The target was a DNA-binding helix-turn-helix protein from Bifidobacterium.

Target sequence: MMMIQNLRKLMRANHVKQRELASVLGVSEQAVSDKFHGRTNFTLRDLSRIADYFDVSLDYLTGRSDYAKPLEVA

Starting nanobody (VHH), numbered sequentially along the chain: QLQLQESGPGLVKPSETLSLTCTVSGGSISTRGLAWGWIRQPPGKGLEWIGDIQDSGWTIYNPSLENRVTISVDTSKNQFSLKLSSVTAADTAVYYCARFDLSKHQSIDSAVRGQGTLVTVSS

Structure prediction before any mutation:
Amino acid sequence: MMMIQNLRKLMRANHVKQRELASVLGVSEQAVSDKFHGRTNFTLRDLSRIADYFDVSLDYLTGRSDYAKPLEVA
Amino acid sequence: QLQLQESGPGLVKPSETLSLTCTVSGGSISTRGLAWGWIRQPPGKGLEWIGDIQDSGWTIYNPSLENRVTISVDTSKNQFSLKLSSVTAADTAVYYCARFDLSKHQSIDSAVRGQGTLVTVSS
Repeated sequence: MMMIQNLRKLMRANHVKQRELASVLGVSEQAVSDKFHGRTNFTLRDLSRIADYFDVSLDYLTGRSDYAKPLEVA
Repeated sequence: QLQLQESGPGLVKPSETLSLTCTVSGGSISTRGLAWGWIRQPPGKGLEWIGDIQDSGWTIYNPSLENRVTISVDTSKNQFSLKLSSVTAADTAVYYCARFDLSKHQSIDSAVRGQGTLVTVSS
């Protein structure tokens, strides 16, 4: 699942702790852990907040693009 | 009792490849739900995540380094390795091998780390 791996990459590269992600999503740390364990799903609202927080596109986050930001169009 | 031990040359010449090996004892590198990787700390700076490889073989690398880094596994020796090509003085750092538990914490601060090994890039 590409989305989880891209989220892991973003958290590792940006020193984002689980508590900080919990704050971004408006949930407890346990709720974040449940999402990473696959016991609950990341919602579209979750993905939108994550994308905004890291300044990346939803396409990148979900694995539809290799580029973290939209390419510039000439 | 899990132990991670870094090994490799402490001095590397500019433009060459930095190569390190991590030997894992007290656990299996093939354990599901774990990832194995590398973190470094340049002198006077914070920790920088380099990359890691999961039990499935899936790798993720820090975007700032991904053009120069390769992480690989040798399951027969219970080891994993780092190769960082085209090094410069900016790559001088203490290098740590690390284990990530993919089911618990995703931050580099929560990884189990080895003691670290200093690698100096100098002519």

All structures and outcomes were computed rather than measured, with each edit judged by how its predicted complex scored.

The first variant combined F to Y at position 100 with S to H at position 103, both in CDR3, and was inferior by the score to the starting design, which served as the reference. Originally, F100 rested against target R12, and the backbone of S103 hydrogen-bonded to target H37. Both replacements added bulk, but the variant could not be placed reliably, so crowding remained only a possible cause.

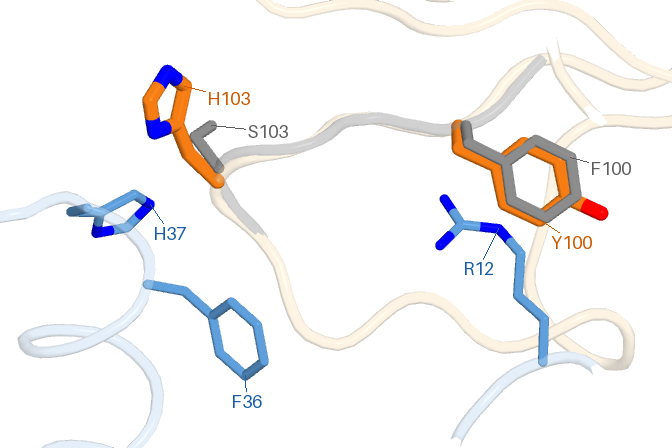
F to Y at position 100 and S to H at position 103, overlaid on the reference pose, with old side chains gray, new ones orange, and target R12, F36 and H37 blue. Dashes in these pictures mark polar contacts in a single prediction; the text follows the consensus of the predictions, so the two can differ.

Changing I to W at position 60 in CDR2 and K to R at position 104 in CDR3 was predicted to impair binding. I60 lay against R8, K9 and R12 on a target helix, whereas K104 only grazed target Q18. No dependable pose emerged, although an indole may have been too large for the space that isoleucine occupied.

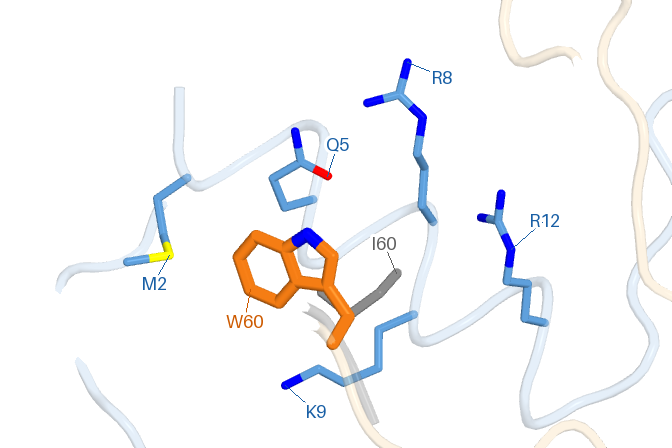
I to W at position 60, overlaid on the reference pose beside target R8, K9 and R12.

Two CDR3 edits, H to D at position 105 and Q to F at position 106, were computed to be neutral and were not retained. Where H105 had brushed target Q18, D105 hydrogen-bonded to its backbone and contacted target K17. F106 preserved the packing against target R8, M11 and F36, but exchanged a hydrogen bond to R8 for one from its own backbone to target R12. Gains and losses may have cancelled.

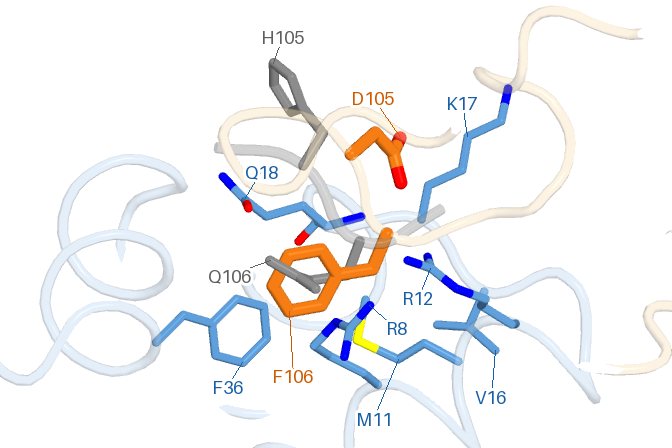
H to D at position 105 and Q to F at position 106, with target R8, M11, K17, Q18 and F36.

With W to I at position 58 in CDR2 and S to D at position 107 in CDR3, the modelled interaction became stronger, and this variant became the reference. I58 still met target Q5 but no longer reached M2, while D107 turned simple contact with target K17 into a salt bridge. Elsewhere, binder H105 gained hydrogen bonds to target Q18 and S33, and binder L102 and Q106 lost theirs to target R8. Charge pairing offered a plausible explanation, though neither edit was tested alone.

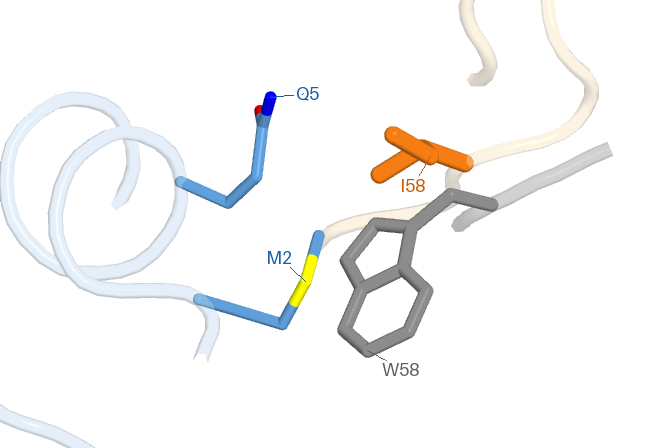
W to I at position 58, with target M2 and Q5.

The pairing of Q to S at position 54 in CDR2 with H to N at position 105 was computed to be strongly unfavorable. In the reference, Q54 hydrogen-bonded to target Q5, and H105 sat against target Q18, S33 and F36. Serine may have been too short and asparagine a poor substitute for the ring, but the variant's placement was too uncertain to tell.

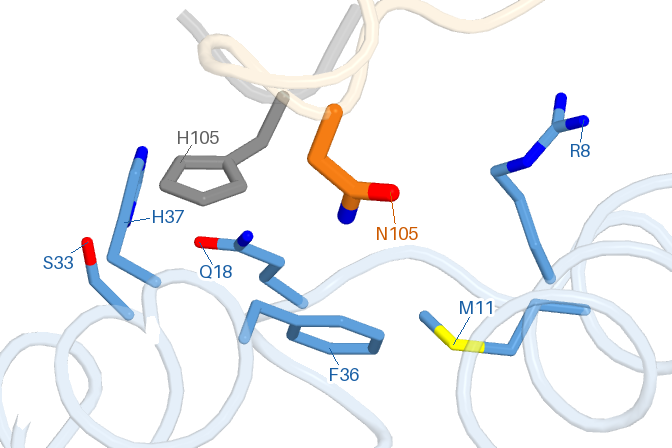
H to N at position 105, with target Q18, S33 and F36.

A variant carrying Y to F at position 61 in CDR2 and F to H at position 100 was far inferior by the score. Y61 had only skirted target K9, whereas F100 offered an aromatic face to target R12. The smaller, more polar histidine might have supported that arginine less well, although no trustworthy pose was available to show it.

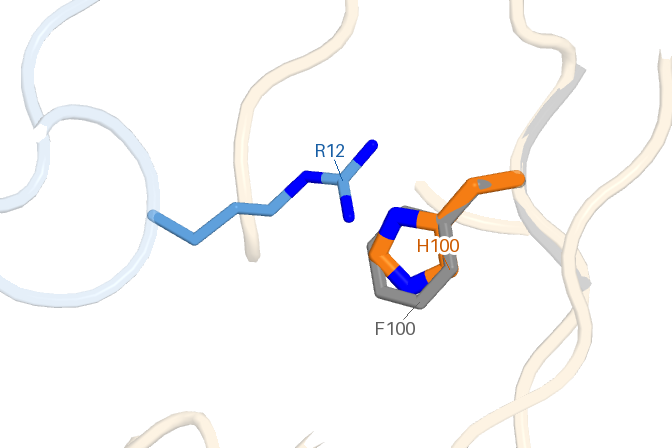
F to H at position 100, overlaid on the reference pose beside target R12.

Together, I to Q at position 58 and I to D at position 108 in CDR3 were expected to hurt considerably. The isoleucines had packed against target Q5 and H15, respectively. Both edits replaced hydrocarbon surface with polar groups, which are costly to withdraw from water. This was a reasonable but unconfirmed cause, since the complex was not confidently modelled.

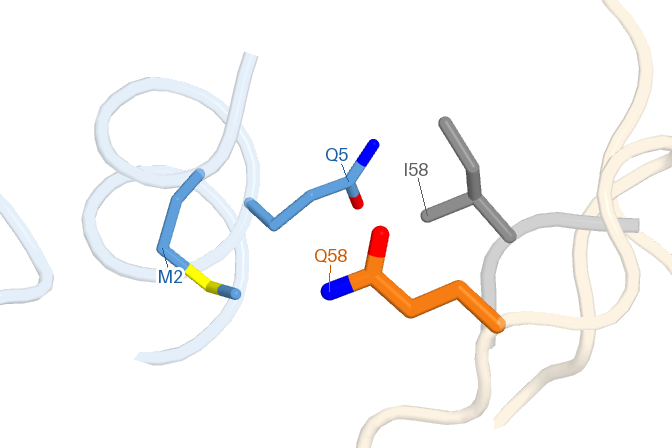
I to Q at position 58, with target M2 and Q5.

Introducing D to E at position 52 and Y to E at position 61, both in CDR2, left predicted binding about the same, and the reference stood. E52 maintained the salt bridge to target R12 and added packing against it, while E61 remained as marginal to target K9 as tyrosine had been. The ion pair apparently tolerated a longer acid.

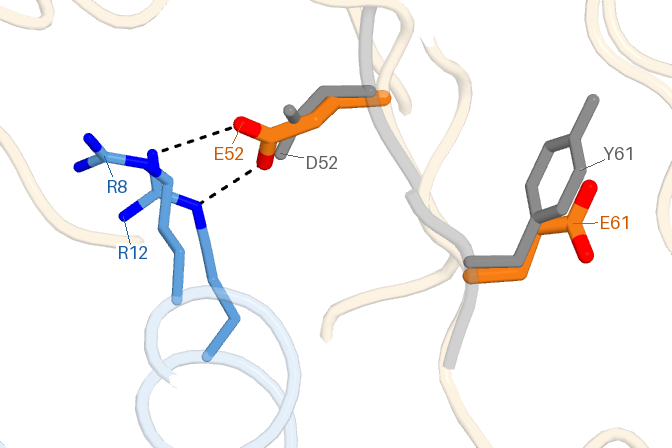
D to E at position 52 and Y to E at position 61, with target R8 and R12.

After I to L at position 60 and D to H at position 107, the modelled interaction became much weaker. I60 had contacted target Q5, R8 and K9, and D107 had paired with target K17. Removal of the negative charge, altered branching against the helix, or both could have been responsible; the new contacts could not be assigned.

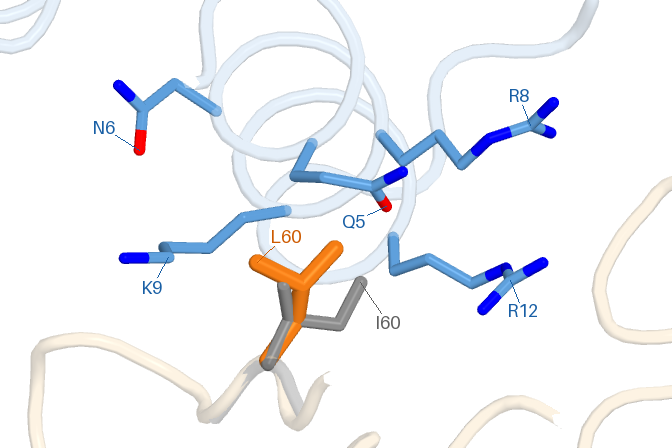
I to L at position 60, overlaid on the reference pose beside target Q5, R8 and K9.

The combination of I to Y at position 60 and H to T at position 105 was predicted to impair binding severely. It put a bulky ring where isoleucine had fitted the target helix and removed the imidazole that hydrogen-bonded to target Q18 and S33. Without a credible pose, neither effect could be confirmed.

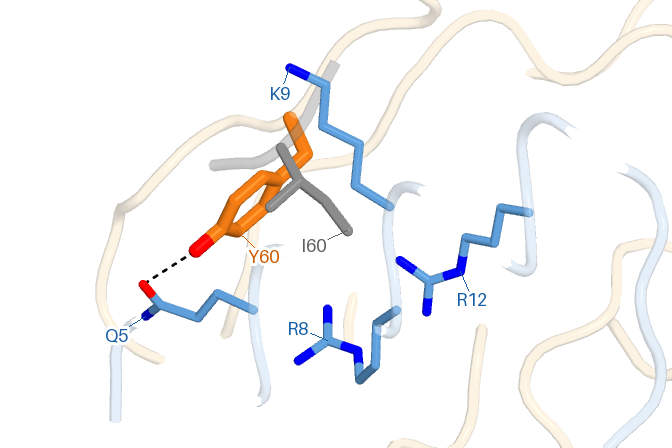
I to Y at position 60, with target Q5, R8, K9 and R12.

A variant with Y to L at position 61 and S to E at position 103 was superior by the score and became the reference. L61, like tyrosine, scarcely reached target K9. E103, however, formed a hydrogen bond to target H37, which serine had only brushed in the preceding reference. The longer reach of glutamate was the more apparent explanation, though its contribution was not isolated.

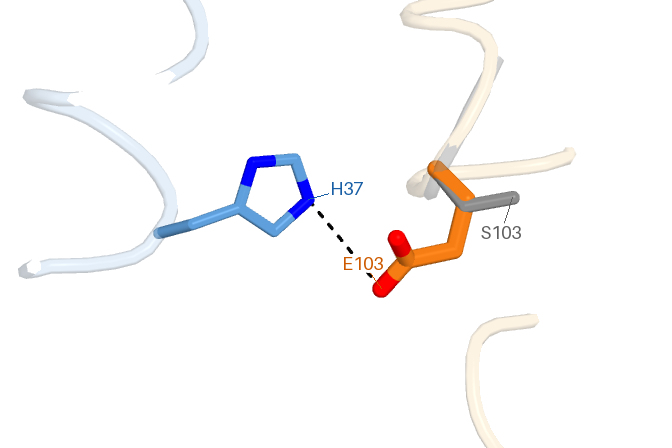
S to E at position 103, with target H37.

Next, L to Y at position 61 and H to D at position 105 were computed to be favorable, and both were carried forward. The restored tyrosine stayed peripheral to target K9. D105 gave up the histidine's contacts with target Q18, S33 and F36, and its backbone hydrogen-bonded to target R12. These contacts alone did not explain the gain, but the loop seemed to have resettled, since binder E103 now formed a salt bridge with target R39. The same aspartate had earlier belonged to a neutral pair, suggesting that context mattered.

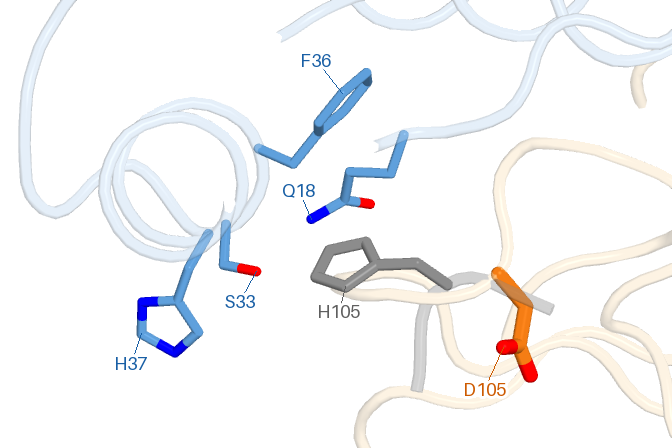
H to D at position 105, with target Q18, S33, F36 and H37.

Within CDR3, L to E at position 102 and E to L at position 103 were expected to hurt substantially. E102 retained the contacts with target R8 and added salt bridges to R8 and R12, whereas L103 lost the bridge to target R39 and the packing against S33. The new ion pairs evidently did not compensate, perhaps because a partly buried carboxylate at position 102 carried a desolvation cost.

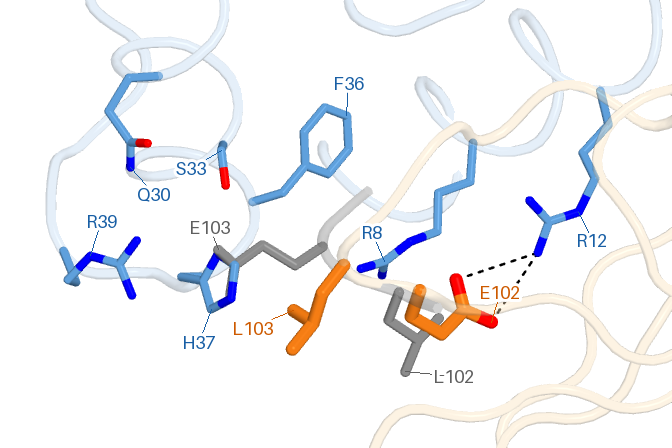
L to E at position 102 and E to L at position 103, with target R8, R12, S33, H37 and R39.

The edits E to I at position 103 and K to H at position 104 made little difference to the score and were not kept. I103 lost the bridge to target R39 but still lay against S33 and H37. H104 replaced glancing contacts with hydrogen bonds to target Q18 and S33, and binder D109 gained one to target H15. The bridge therefore appeared dispensable when other contacts were added.

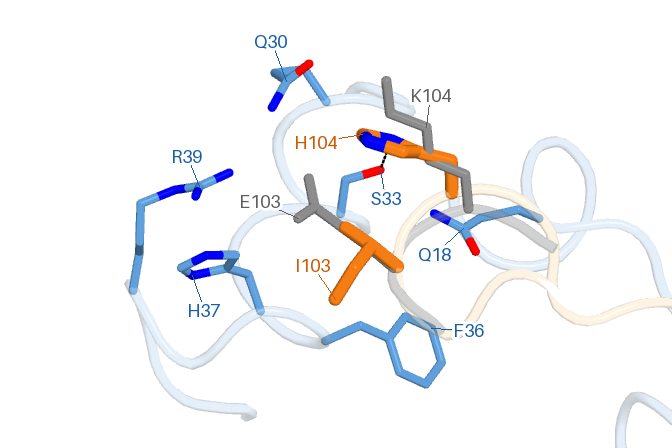
E to I at position 103 and K to H at position 104, with target Q18, S33, H37 and R39.

Combining L to T at position 102 with Q to L at position 106 made the modelled interaction far weaker. L102 had leaned on target R8, while Q106 had packed against target M11 and F36 and hydrogen-bonded to Q18. Threonine offered less nonpolar surface and leucine no polar tip, although the unresolved pose left both explanations tentative.

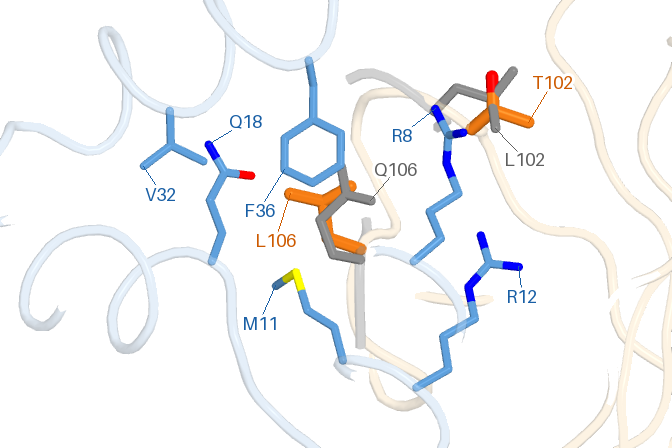
L to T at position 102 and Q to L at position 106, with target R8, M11, Q18 and F36.

A variant bearing K to Q at position 104 and I to Q at position 108 was markedly inferior by the score. Position 104 went from slight contact to no consistent contact. Q108 hydrogen-bonded to target H15 and the backbone of R12, but lost the isoleucine's packing against that arginine. Together with the earlier aspartate variant, this suggested that position 108 favored nonpolar surface over added hydrogen bonds.

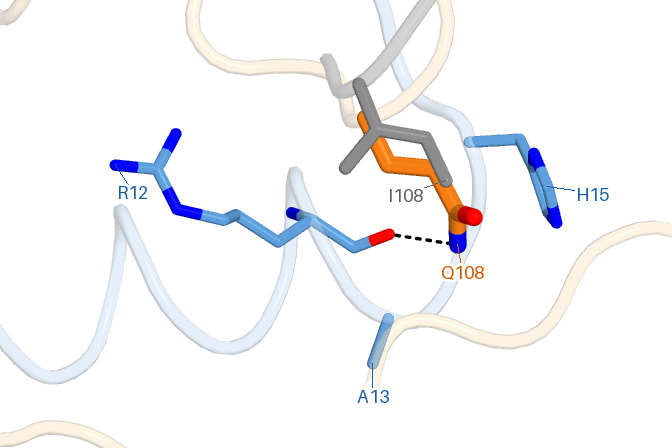
I to Q at position 108, with target R12, A13 and H15.

When E to L at position 103 accompanied D to W at position 107, the result was computed to be highly unfavorable. L103 retained only its contact with target H37, and W107 spread across target H15, V16 and K17. The salt bridges to target R39 and K17 both disappeared, and broader packing apparently could not replace them.

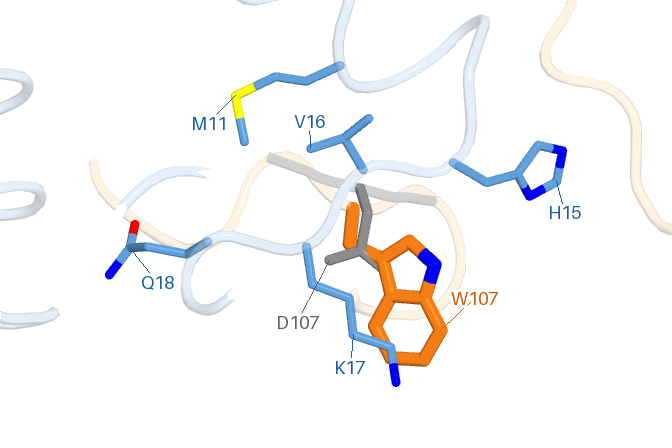
D to W at position 107, with target H15, V16 and K17.

Changing Q to Y at position 106 and D to S at position 107 was predicted to impair binding. Y106 still met target M11 and F36, but packed against Q18 instead of hydrogen-bonding to it. S107 traded the bridge to target K17 for hydrogen bonds to the target backbone at H15 and V16. Gains elsewhere, including a salt bridge from binder E66 to target K9, seemed insufficient to offset these losses.

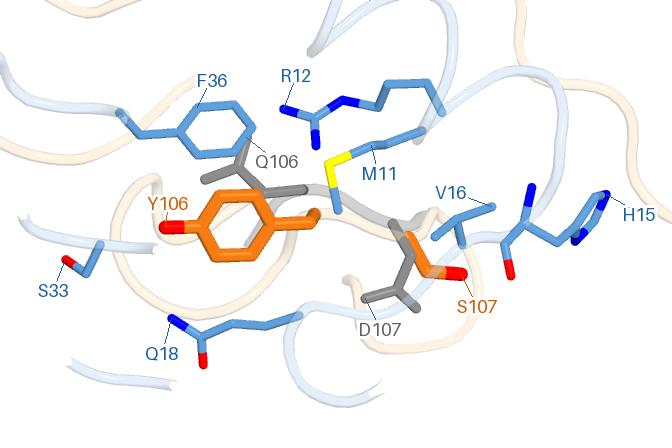
Q to Y at position 106 and D to S at position 107, with target M11, H15, V16, Q18 and F36.

The CDR2 edits I to N at position 58 and I to S at position 60 were expected to hurt greatly. The two isoleucines had together covered target Q5, R8 and K9. Small polar replacements probably offered too little surface to this helix, though the variant gave no reliable geometry.

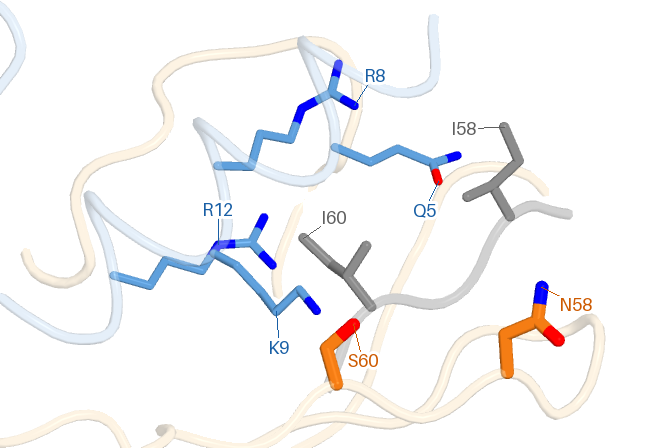
I to N at position 58 and I to S at position 60, with target Q5, R8, K9 and R12.

The best design overall was the twelfth variant, which was far superior to the start by the score and had a confidently predicted interface. It carried W to I at position 58, S to E at position 103, H to D at position 105 and S to D at position 107.

Its sequence was: QLQLQESGPGLVKPSETLSLTCTVSGGSISTRGLAWGWIRQPPGKGLEWIGDIQDSGITIYNPSLENRVTISVDTSKNQFSLKLSSVTAADTAVYYCARFDLEKDQDIDSAVRGQGTLVTVSS

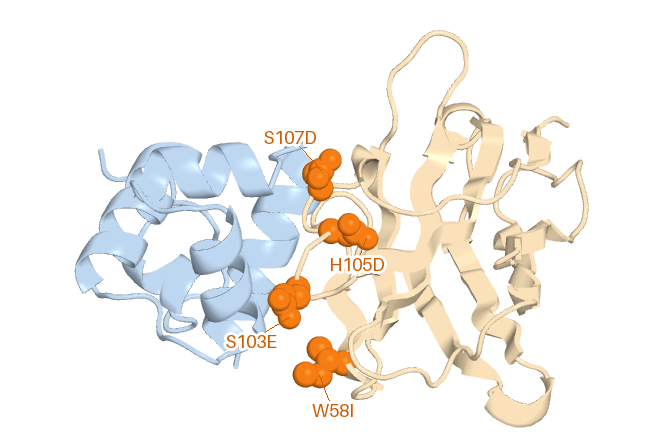
The whole final complex, with the target pale blue, the binder pale orange and side chains differing from the start as orange spheres.

Overall, the predictions favored a binder that met this basic surface with well-placed acids and nonpolar packing. Either D or E at position 52 paired with target R12, and D107 paired with target K17. E103 reached target R39, although isoleucine was tolerated there alongside H104. D105 suited the acidic loop, while Q106 combined packing against target M11 and F36 with a hydrogen bond to Q18. Compact aliphatic residues at positions 58, 60, 102 and 108, together with F100, covered target Q5, R8, K9, R12 and H15. Binder Q54 added a hydrogen bond to target Q5, and the unedited framework contributed packing through W49 and a backbone hydrogen bond through L47.

Because edits came in pairs, these preferences remained inferences. The predictions nevertheless argued against replacing I60, placing polar residues at positions 58, 100, 102 or 108, and removing the charge at position 107. They also disfavored extra salt bridges or hydrogen bonds obtained at the expense of a well-fitted hydrophobic side chain.